# Fitting a minibinder to a HEPN domain protein

A phenylalanine, set between a tyrosine-rich patch and a stretch of acidic residues, marked the helical binding site studied here. The target was a RiboL-PSP-HEPN domain-containing protein from the Terrabacteria group, and its partner was a 77-residue minibinder.

Target sequence: MKKNRTSLYNRETTKRRKNVHYIDKEAKDIILGFRKNITRIKEQYKIIDYLMNKQEYEAANDILRFQIVYVMSALDFFLHEIYVYCFIKIFNNELPKTDRYYEYRVPLRLIEQALYDQENFEMYLTNALIELNSNLTFMAPNRIKELLNIITPEDEFTIAEEMLKKKGIIKPGVRLIRLLDEIYDRRNKIAHQTDINHGCDEKNIITKQEVEYYVDVIHNFVEEVFKIIIQQTRKDFK

Starting binder: MSFDFADALSRFMDYAQLLRLFEQLKQVEEEIEAEEEEADDEDKEELRELKRSVEKMEADFLEDDDLGDYFADFLNS

The predicted pose of the binder on its target:
């Protein structure tokens, strides 16, 4: 857990996940919400172009840095929503159960609720998942991989890497997990006002092309993860 | 609301950083307005579209309960 990098736990009593009701969302609603966030980012590119043309580079670069934080937050939110959606589907035998799903640990309270109020157990399970995840962040690639290993038997990183290379979004020599780690590290530096050149007082160089690349990578990674999950929900399995 | 713009940002950025970005957006809006007054008809419409995009970003800050209250105090000072 990266407590010191987020400082969010100093504000977390008012900043916990607000959308406890997103659990009732269909998969279509989850991906459409993510796509709206990507569209919102892309609508800002013309503001950046205007500022660059007026040689107001610091303002343009600040918006670009903001977009890295924003897109990583959109990824995190998508993973929170899709995780609970998939976990409930697995519980209801609508998705394949994984070894990590069977190893998932729940508080004794949930077990008592199951014993004494089975009719409402899906609600108790949903609320427990939301509460257990409320303090977690799914932005680091190892945390994302841990989440995906619970909800799907597929190797989404390998599949997504192959598809992104096939689509020409990343070059053949690029490892997706390392690229995601690079984006995550950059987001952390920006969020803590440490995005500066090592050995000087100036901020690290940022370009529109670099940010567009990062946004494209995150966008298409989510689309590939979503595609894998939806293909699984449409299969008859036992 | 499924994705809260201000919650997403304030989990990772200080309110002072967000206020500075908001101030920059207000300054950019003023610059666009000034350029709009001097532009010909074709350029005016492009600048109006750009201004609407800036206003949309500003509105995202003001719609959050906590952040909107914080920024409203700044705007009224």

All structures and binding outcomes were computational predictions, and none was measured.

Initially, the binder's Phe5, Leu9 and Leu21 converged on that phenylalanine, target Phe66. Each mutant carried several binder substitutions and was compared with the reference, the best design so far. Throughout, substituted residues belong to the binder and their contact partners to the target.

## The aromatic patch and the binder's ends

The first mutant combined A8Y, L9I and E35D. Ala8 had grazed target Ser73, Leu9 lay against Phe66 and Val69, and Glu35 bonded to Tyr50 and Lys54. Predicted affinity increased, and this mutant became the reference. In a shifted pose, Tyr8 covered target Ser73, Asp76 and Phe77 and hydrogen-bonded to Asp76, Ile9 met Phe66 and Tyr70, and Asp35 kept both polar links. The tyrosine probably helped by filling space that alanine could not reach.

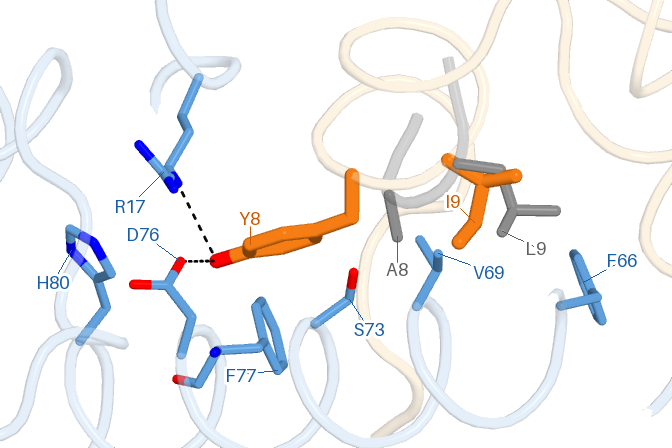
A8Y and L9I near target Phe66, Ser73, Asp76 and Phe77, with old side chains gray, new ones orange and target residues blue. Dashes in these pictures mark polar contacts in a single prediction; only those that persist from model to model count as bonds in the text.

D14G, V54I and D69Y altered a marginal contact with target Thr194, packing against Ile47 and a salt bridge to Arg5, respectively. The mutant underperformed badly in silico. Ile54 still met target Ile47, but Gly14 and Tyr69 found no stable partners. The lost charge pair and a looser loop may both have contributed.

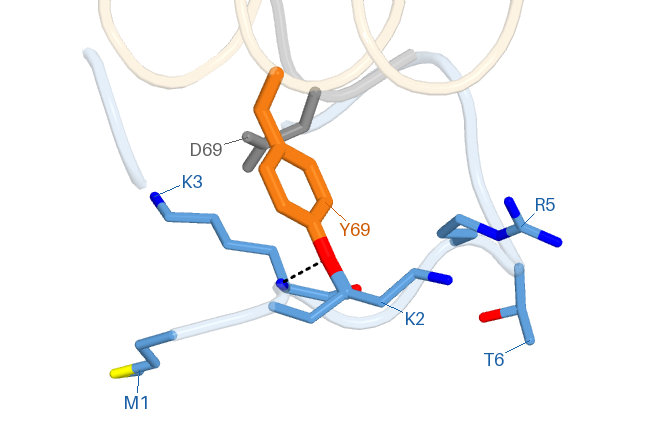
D69Y beside target Lys3, Arg5 and Thr6.

S2Q, D7W and D73H came next. Ser2 had brushed target Asn37, Arg40 and Phe77, Asp7 had brushed Arg16 and Lys18, and Asp73 had no lasting partner. Together they were predicted to be neutral and were not kept. Gln2 merely grazed target Phe77, Trp7 grazed Ser134 and His73 remained free, suggesting peripheral positions.

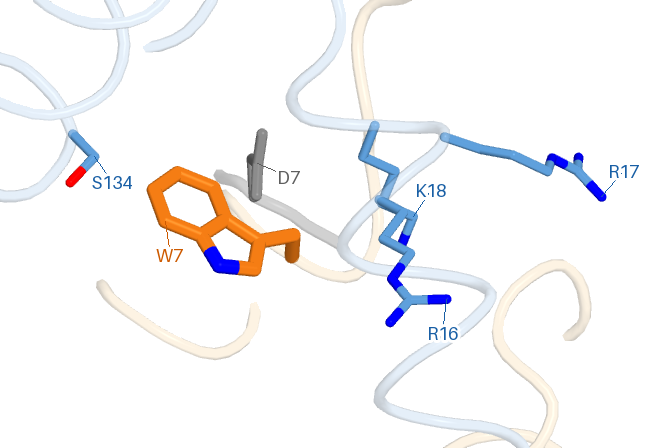
D7W near target Arg16, Lys18 and Ser134.

In the mutant with M1Q, S53Y, D60F and Y70S, Met1 had rested on target Lys25, Asp29, Ile30 and Glu81, Ser53 on Ile47, and Asp60 had paired with Arg40; binder Tyr70 was unengaged. Predicted affinity decreased. Gln1 made only glancing contacts, while Tyr53 spread over target Glu43, Lys46 and Ile47, and Phe60 reached Phe66 and Tyr70. The added packing perhaps failed to repay the lost salt bridge.

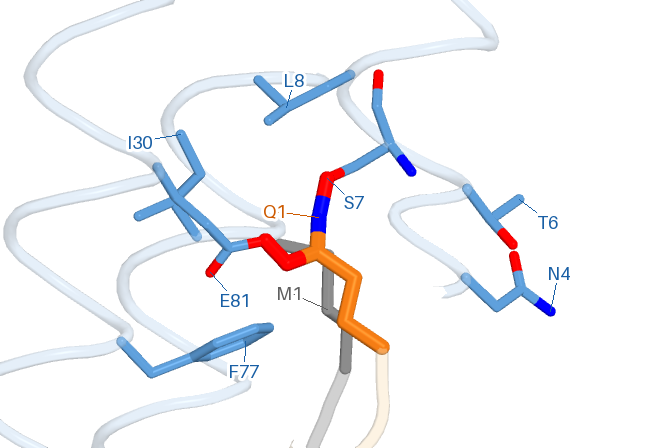
M1Q near target Leu8, Ile30 and Glu81.

Y8I, L21E and L50Q replaced the tyrosine at target Asp76, a leucine on Ile63 and Phe66, and a leucine on Lys46, Ile47 and Tyr50. They were predicted to impair binding severely, and no reliable complex emerged. Putting polar groups against two hydrophobic patches was a plausible cause, as was removing the ring.

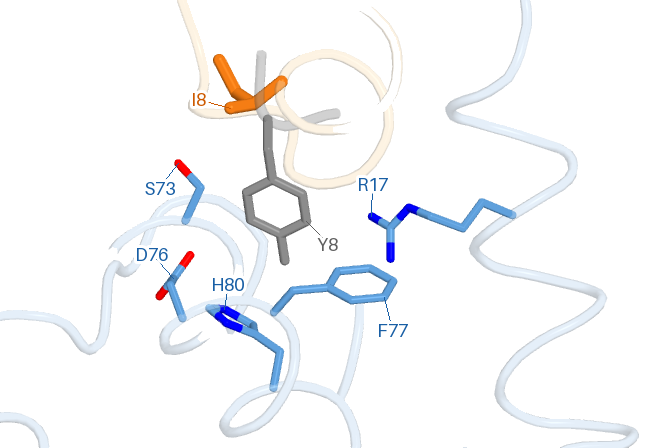
Y8I beside target Ser73, Asp76 and Phe77.

## The acidic edge

R20W, K56N and Y70N changed Arg20, which paired with target Asp62, Lys56, which paired with Glu43, and the unengaged binder Tyr70. This combination was predicted to be deleterious. Trp20 lay against target Asp62, but neither asparagine held a contact. Neutral side chains apparently served these carboxylates less well than the original cations.

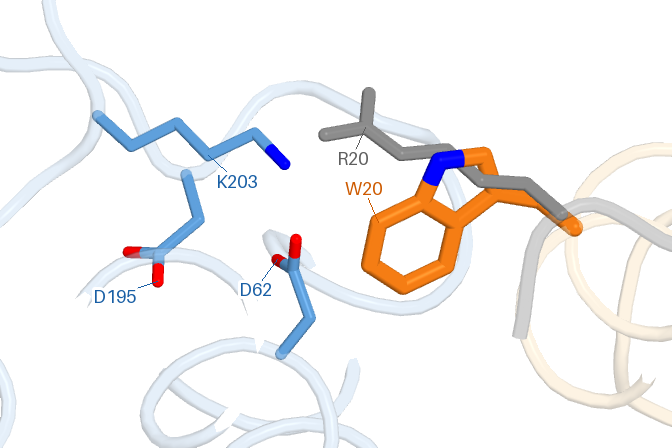
R20W near target Asp62 and Lys203.

Arg20, which also sat near the like-charged target Lys203, changed again in R20K, V28A and S53N. Val28 had touched target Tyr50 and Leu51, and Ser53 had touched Ile47. The mutant outperformed the reference in silico and replaced it. As the pose shifted, Lys20 bridged target Glu58 and Asp62, Asn53 met Glu43 and Ile47, and Ala28 nearly withdrew from contact. Better charge pairing was a likely contributor, although no substitution was tested alone.

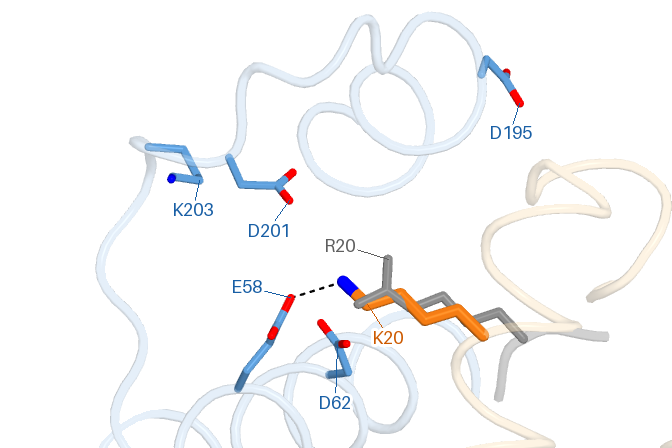
R20K among target Glu58, Asp62 and Lys203.

## Around target Arg187, Tyr50 and Phe66

R11W, F12Q, Y15W and L50Y involved the unengaged Arg11 and Tyr15, Phe12 on target Arg187, and Leu50 on Lys46, Ile47 and Tyr50. Predicted affinity fell. Trp11 reached target Thr13 and Arg17, Gln12 hydrogen-bonded to Arg187, and Trp15 skimmed Leu8. The new tyrosine at position 50 lost target Ile47, suggesting a poor fit for a ring there.

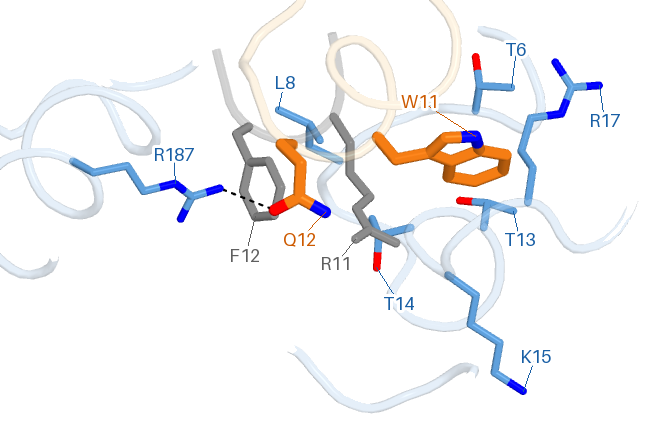
R11W and F12Q near target Thr13, Arg17 and Arg187.

I32L, D60F and D73A altered Ile32, which packed and made a backbone hydrogen bond with target Tyr50, the Asp60 bridge to Arg40, and the free Asp73. Predicted affinity dropped sharply, with no trustworthy pose. Removing the bridge may again have mattered, but leucine's different branching could also have disturbed packing.

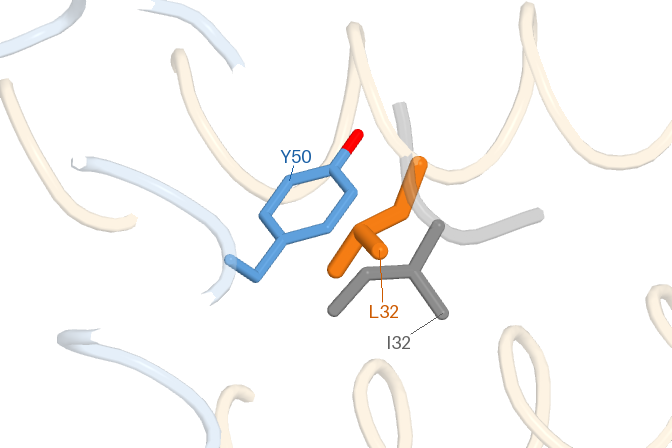
I32L beside target Tyr50.

Another mutant joined Y8H, F12A, A28E and F61T. The original residues had contacted target Ser73, Asp76 and Phe77 (Tyr8), Arg187 (Phe12), Tyr50 and Leu51 (Ala28, lightly) and Phe66 (Phe61). The set was predicted to be strongly deleterious and could not be placed with confidence. Shrinking three aromatics while adding charge beside a leucine probably cost too much hydrophobic contact.

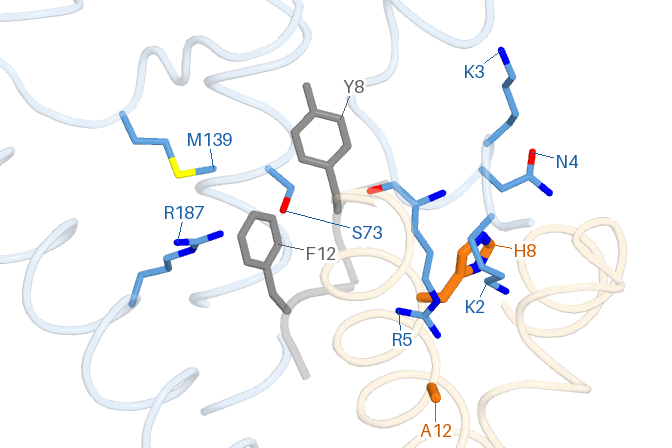
Y8H and F12A, overlaid on the reference pose, near target Ser73, Met139 and Arg187.

F5W, D14E, Q27N and N53Q changed Phe5 on target Phe66, Asp14 on Thr194, the unpartnered Gln27, and Asn53 on Glu43 and Ile47. The mutant underperformed by a wide margin in silico and adopted a different pose. Glu14 now bonded to target Ser73 and Arg187, but Trp5 and Asn27 lacked steady contacts and Gln53 only grazed Lys46. The larger indole may not have fitted against target Phe66.

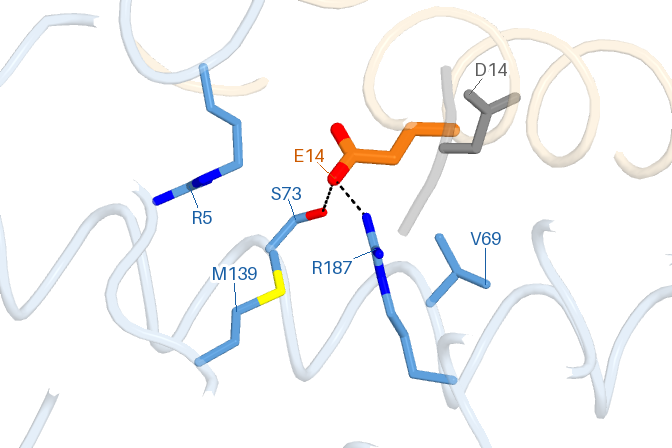
D14E near target Val69, Ser73 and Arg187, with the reference binder overlaid on the new pose.

K20V, Q24N, I32L and D35S touched two clusters: Lys20 and Gln24 had engaged target Glu58, Ala59 and Asp62, while Ile32 and Asp35 had engaged Tyr50 and Lys54. Predicted affinity decreased steeply, and no dependable pose was found. Valine and serine could not form the former salt bridges, which likely weakened both clusters.

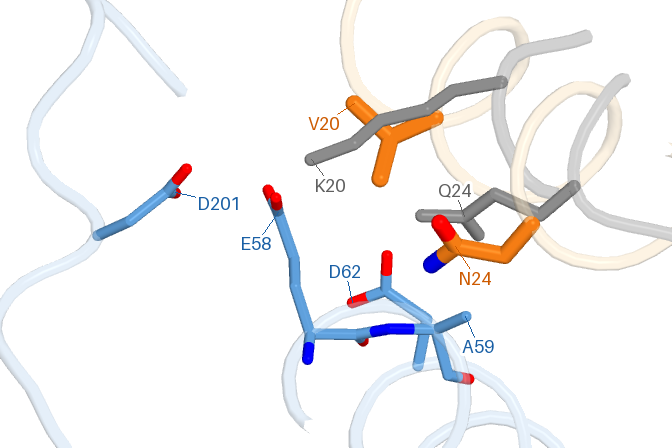
K20V and Q24N, overlaid on the reference pose, near target Glu58, Ala59 and Asp62.

In M1W, S2Y and K56H, Met1 was by now unengaged, Ser2 skimmed target Asn37 and Phe77, and Lys56 bonded to Glu43 and Arg40. Predicted affinity was essentially unchanged, so the reference stayed. Both terminal aromatics made only fleeting contacts. His56 hydrogen-bonded to target Glu43, perhaps standing in for the salt bridge.

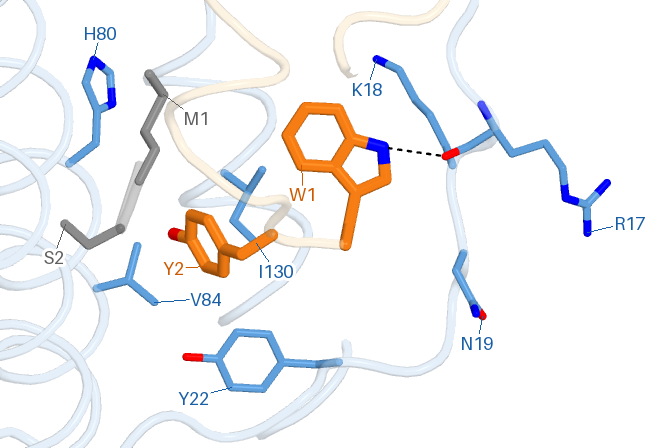
M1W and S2Y near target Lys18, Tyr22 and Ile130, with the reference binder overlaid on the new pose.

Y8F, Q27R and F61N removed the hydroxyl from the tyrosine bonded to target Asp76, changed the free Gln27, and replaced a ring lying on Phe66. Binding was predicted to be greatly impaired, and the complex was not reliably modelled. Either the missing hydrogen bond or the lost aromatic packing could have been responsible.

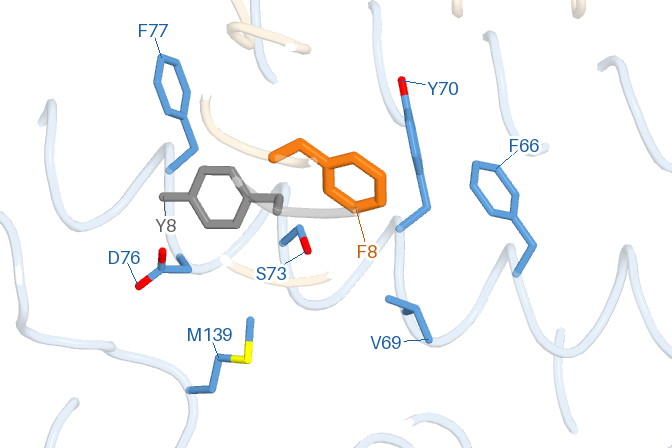
Y8F near target Ser73, Asp76 and Phe77.

F12Y, L50Y and M57A replaced Phe12 on target Arg187, Leu50 on the Ile47 patch, and Met57 on Gln44 and Phe66. This mutant underperformed markedly in silico, yielding no credible pose. Tyrosine may again have suited position 50 poorly, and alanine probably left a gap beside target Phe66.

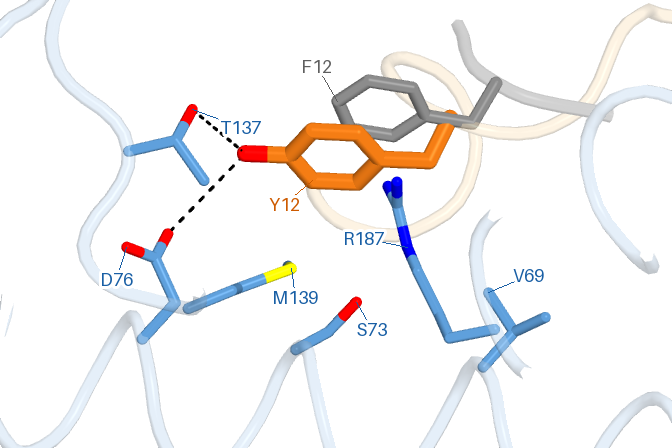
F12Y near target Met139 and Arg187.

## Around target Asp62 and Ile47

Y15R, Q17H and Q24N altered the free Tyr15, Gln17 on target Thr194, and Gln24, which touched Ala59 and hydrogen-bonded to Asp62. They were predicted to impair binding. Arg15 stayed free and His17 kept target Thr194, but Asn24 retained only Ala59, and binder Lys20 also lost Asp62. Asparagine was probably too short to reach the carboxylate.

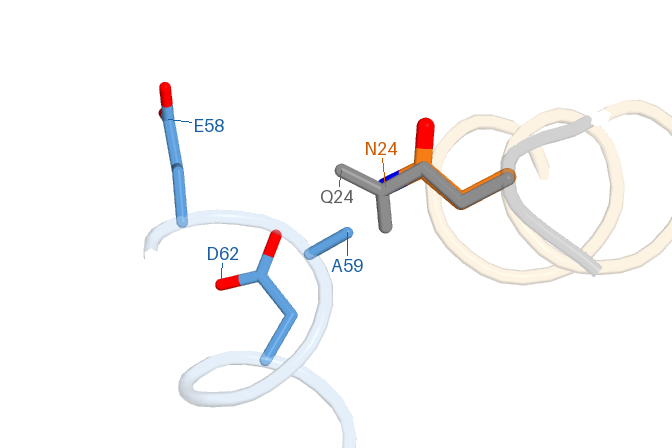
Q24N beside target Glu58, Ala59 and Asp62.

F12S, L21I, Q24Y and L50I changed Phe12 on target Arg187, Leu21 on Asp62, Ile63 and Phe66, Gln24 at Ala59 and Asp62, and Leu50 on Lys46, Ile47 and Tyr50. The combination was predicted to be beneficial and was kept. Ser12 hydrogen-bonded to target Arg187, Ile50 preserved the leucine's contacts, and Ile21 gave up Phe66, which binder Leu18 now met. Tyr24 kept the hydrogen bond to target Asp62 and added packing there, a plausible but unisolated source of the gain.

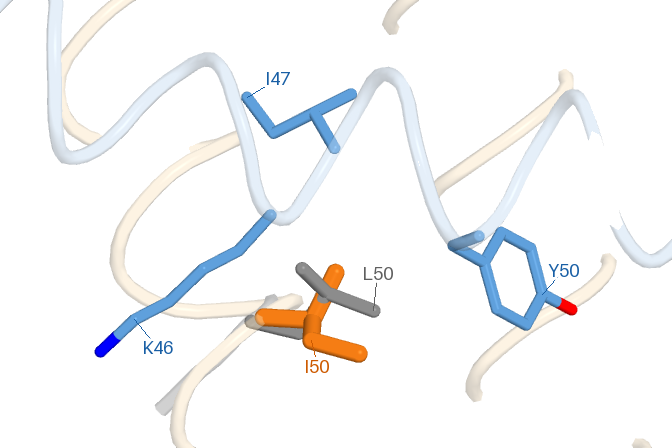
L50I against target Lys46, Ile47 and Tyr50.

## The assembled interface

That mutant was the best overall, with a confidently modelled interface and predicted affinity far above the start. It carried A8Y, L9I, F12S, R20K, L21I, Q24Y, V28A, E35D, L50I and S53N.

Final binder: MSFDFADYISRSMDYAQLLKIFEYLKQAEEEIEADEEEADDEDKEELREIKRNVEKMEADFLEDDDLGDYFADFLNS

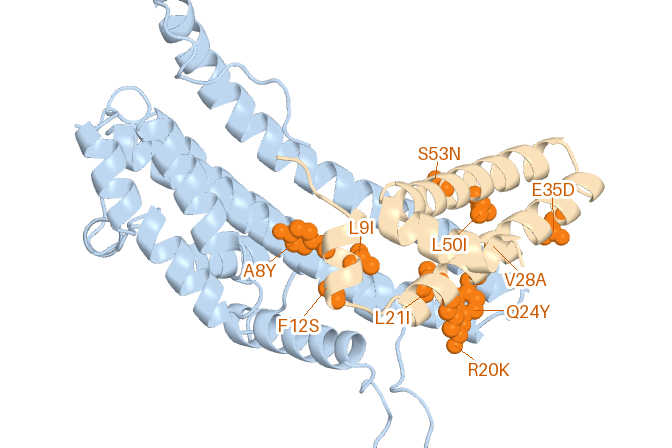
The final complex, with the target pale blue, the binder pale orange and side chains differing from the start as orange spheres.

Although grouped substitutions left individual credit uncertain, the predictions favored a hydrophobic center: binder Phe3, Phe5, Ile9, Met57 and Phe61 over the target's Phe66, Tyr70 and Phe77, with aliphatic residues at 21, 32 and 50 against target Ile63, Tyr50 and Ile47. Tyrosines at 8 and 24 supplied both packing and hydrogen bonds to target Asp76 and Asp62, while serine sufficed at 12 opposite Arg187.

Around this center, they favored complementary partners: binder Lys20 for target Glu58 and Asp62, Asp35 for Lys54, Asp60 for Arg40, and lysine or possibly histidine at 56 for Glu43. They argued against polar or small replacements in the hydrophobic center, tyrosine at 50, asparagine at 24 and uncompensated loss of salt bridges, and showed no benefit from bulky aromatics at the binder's N-terminus.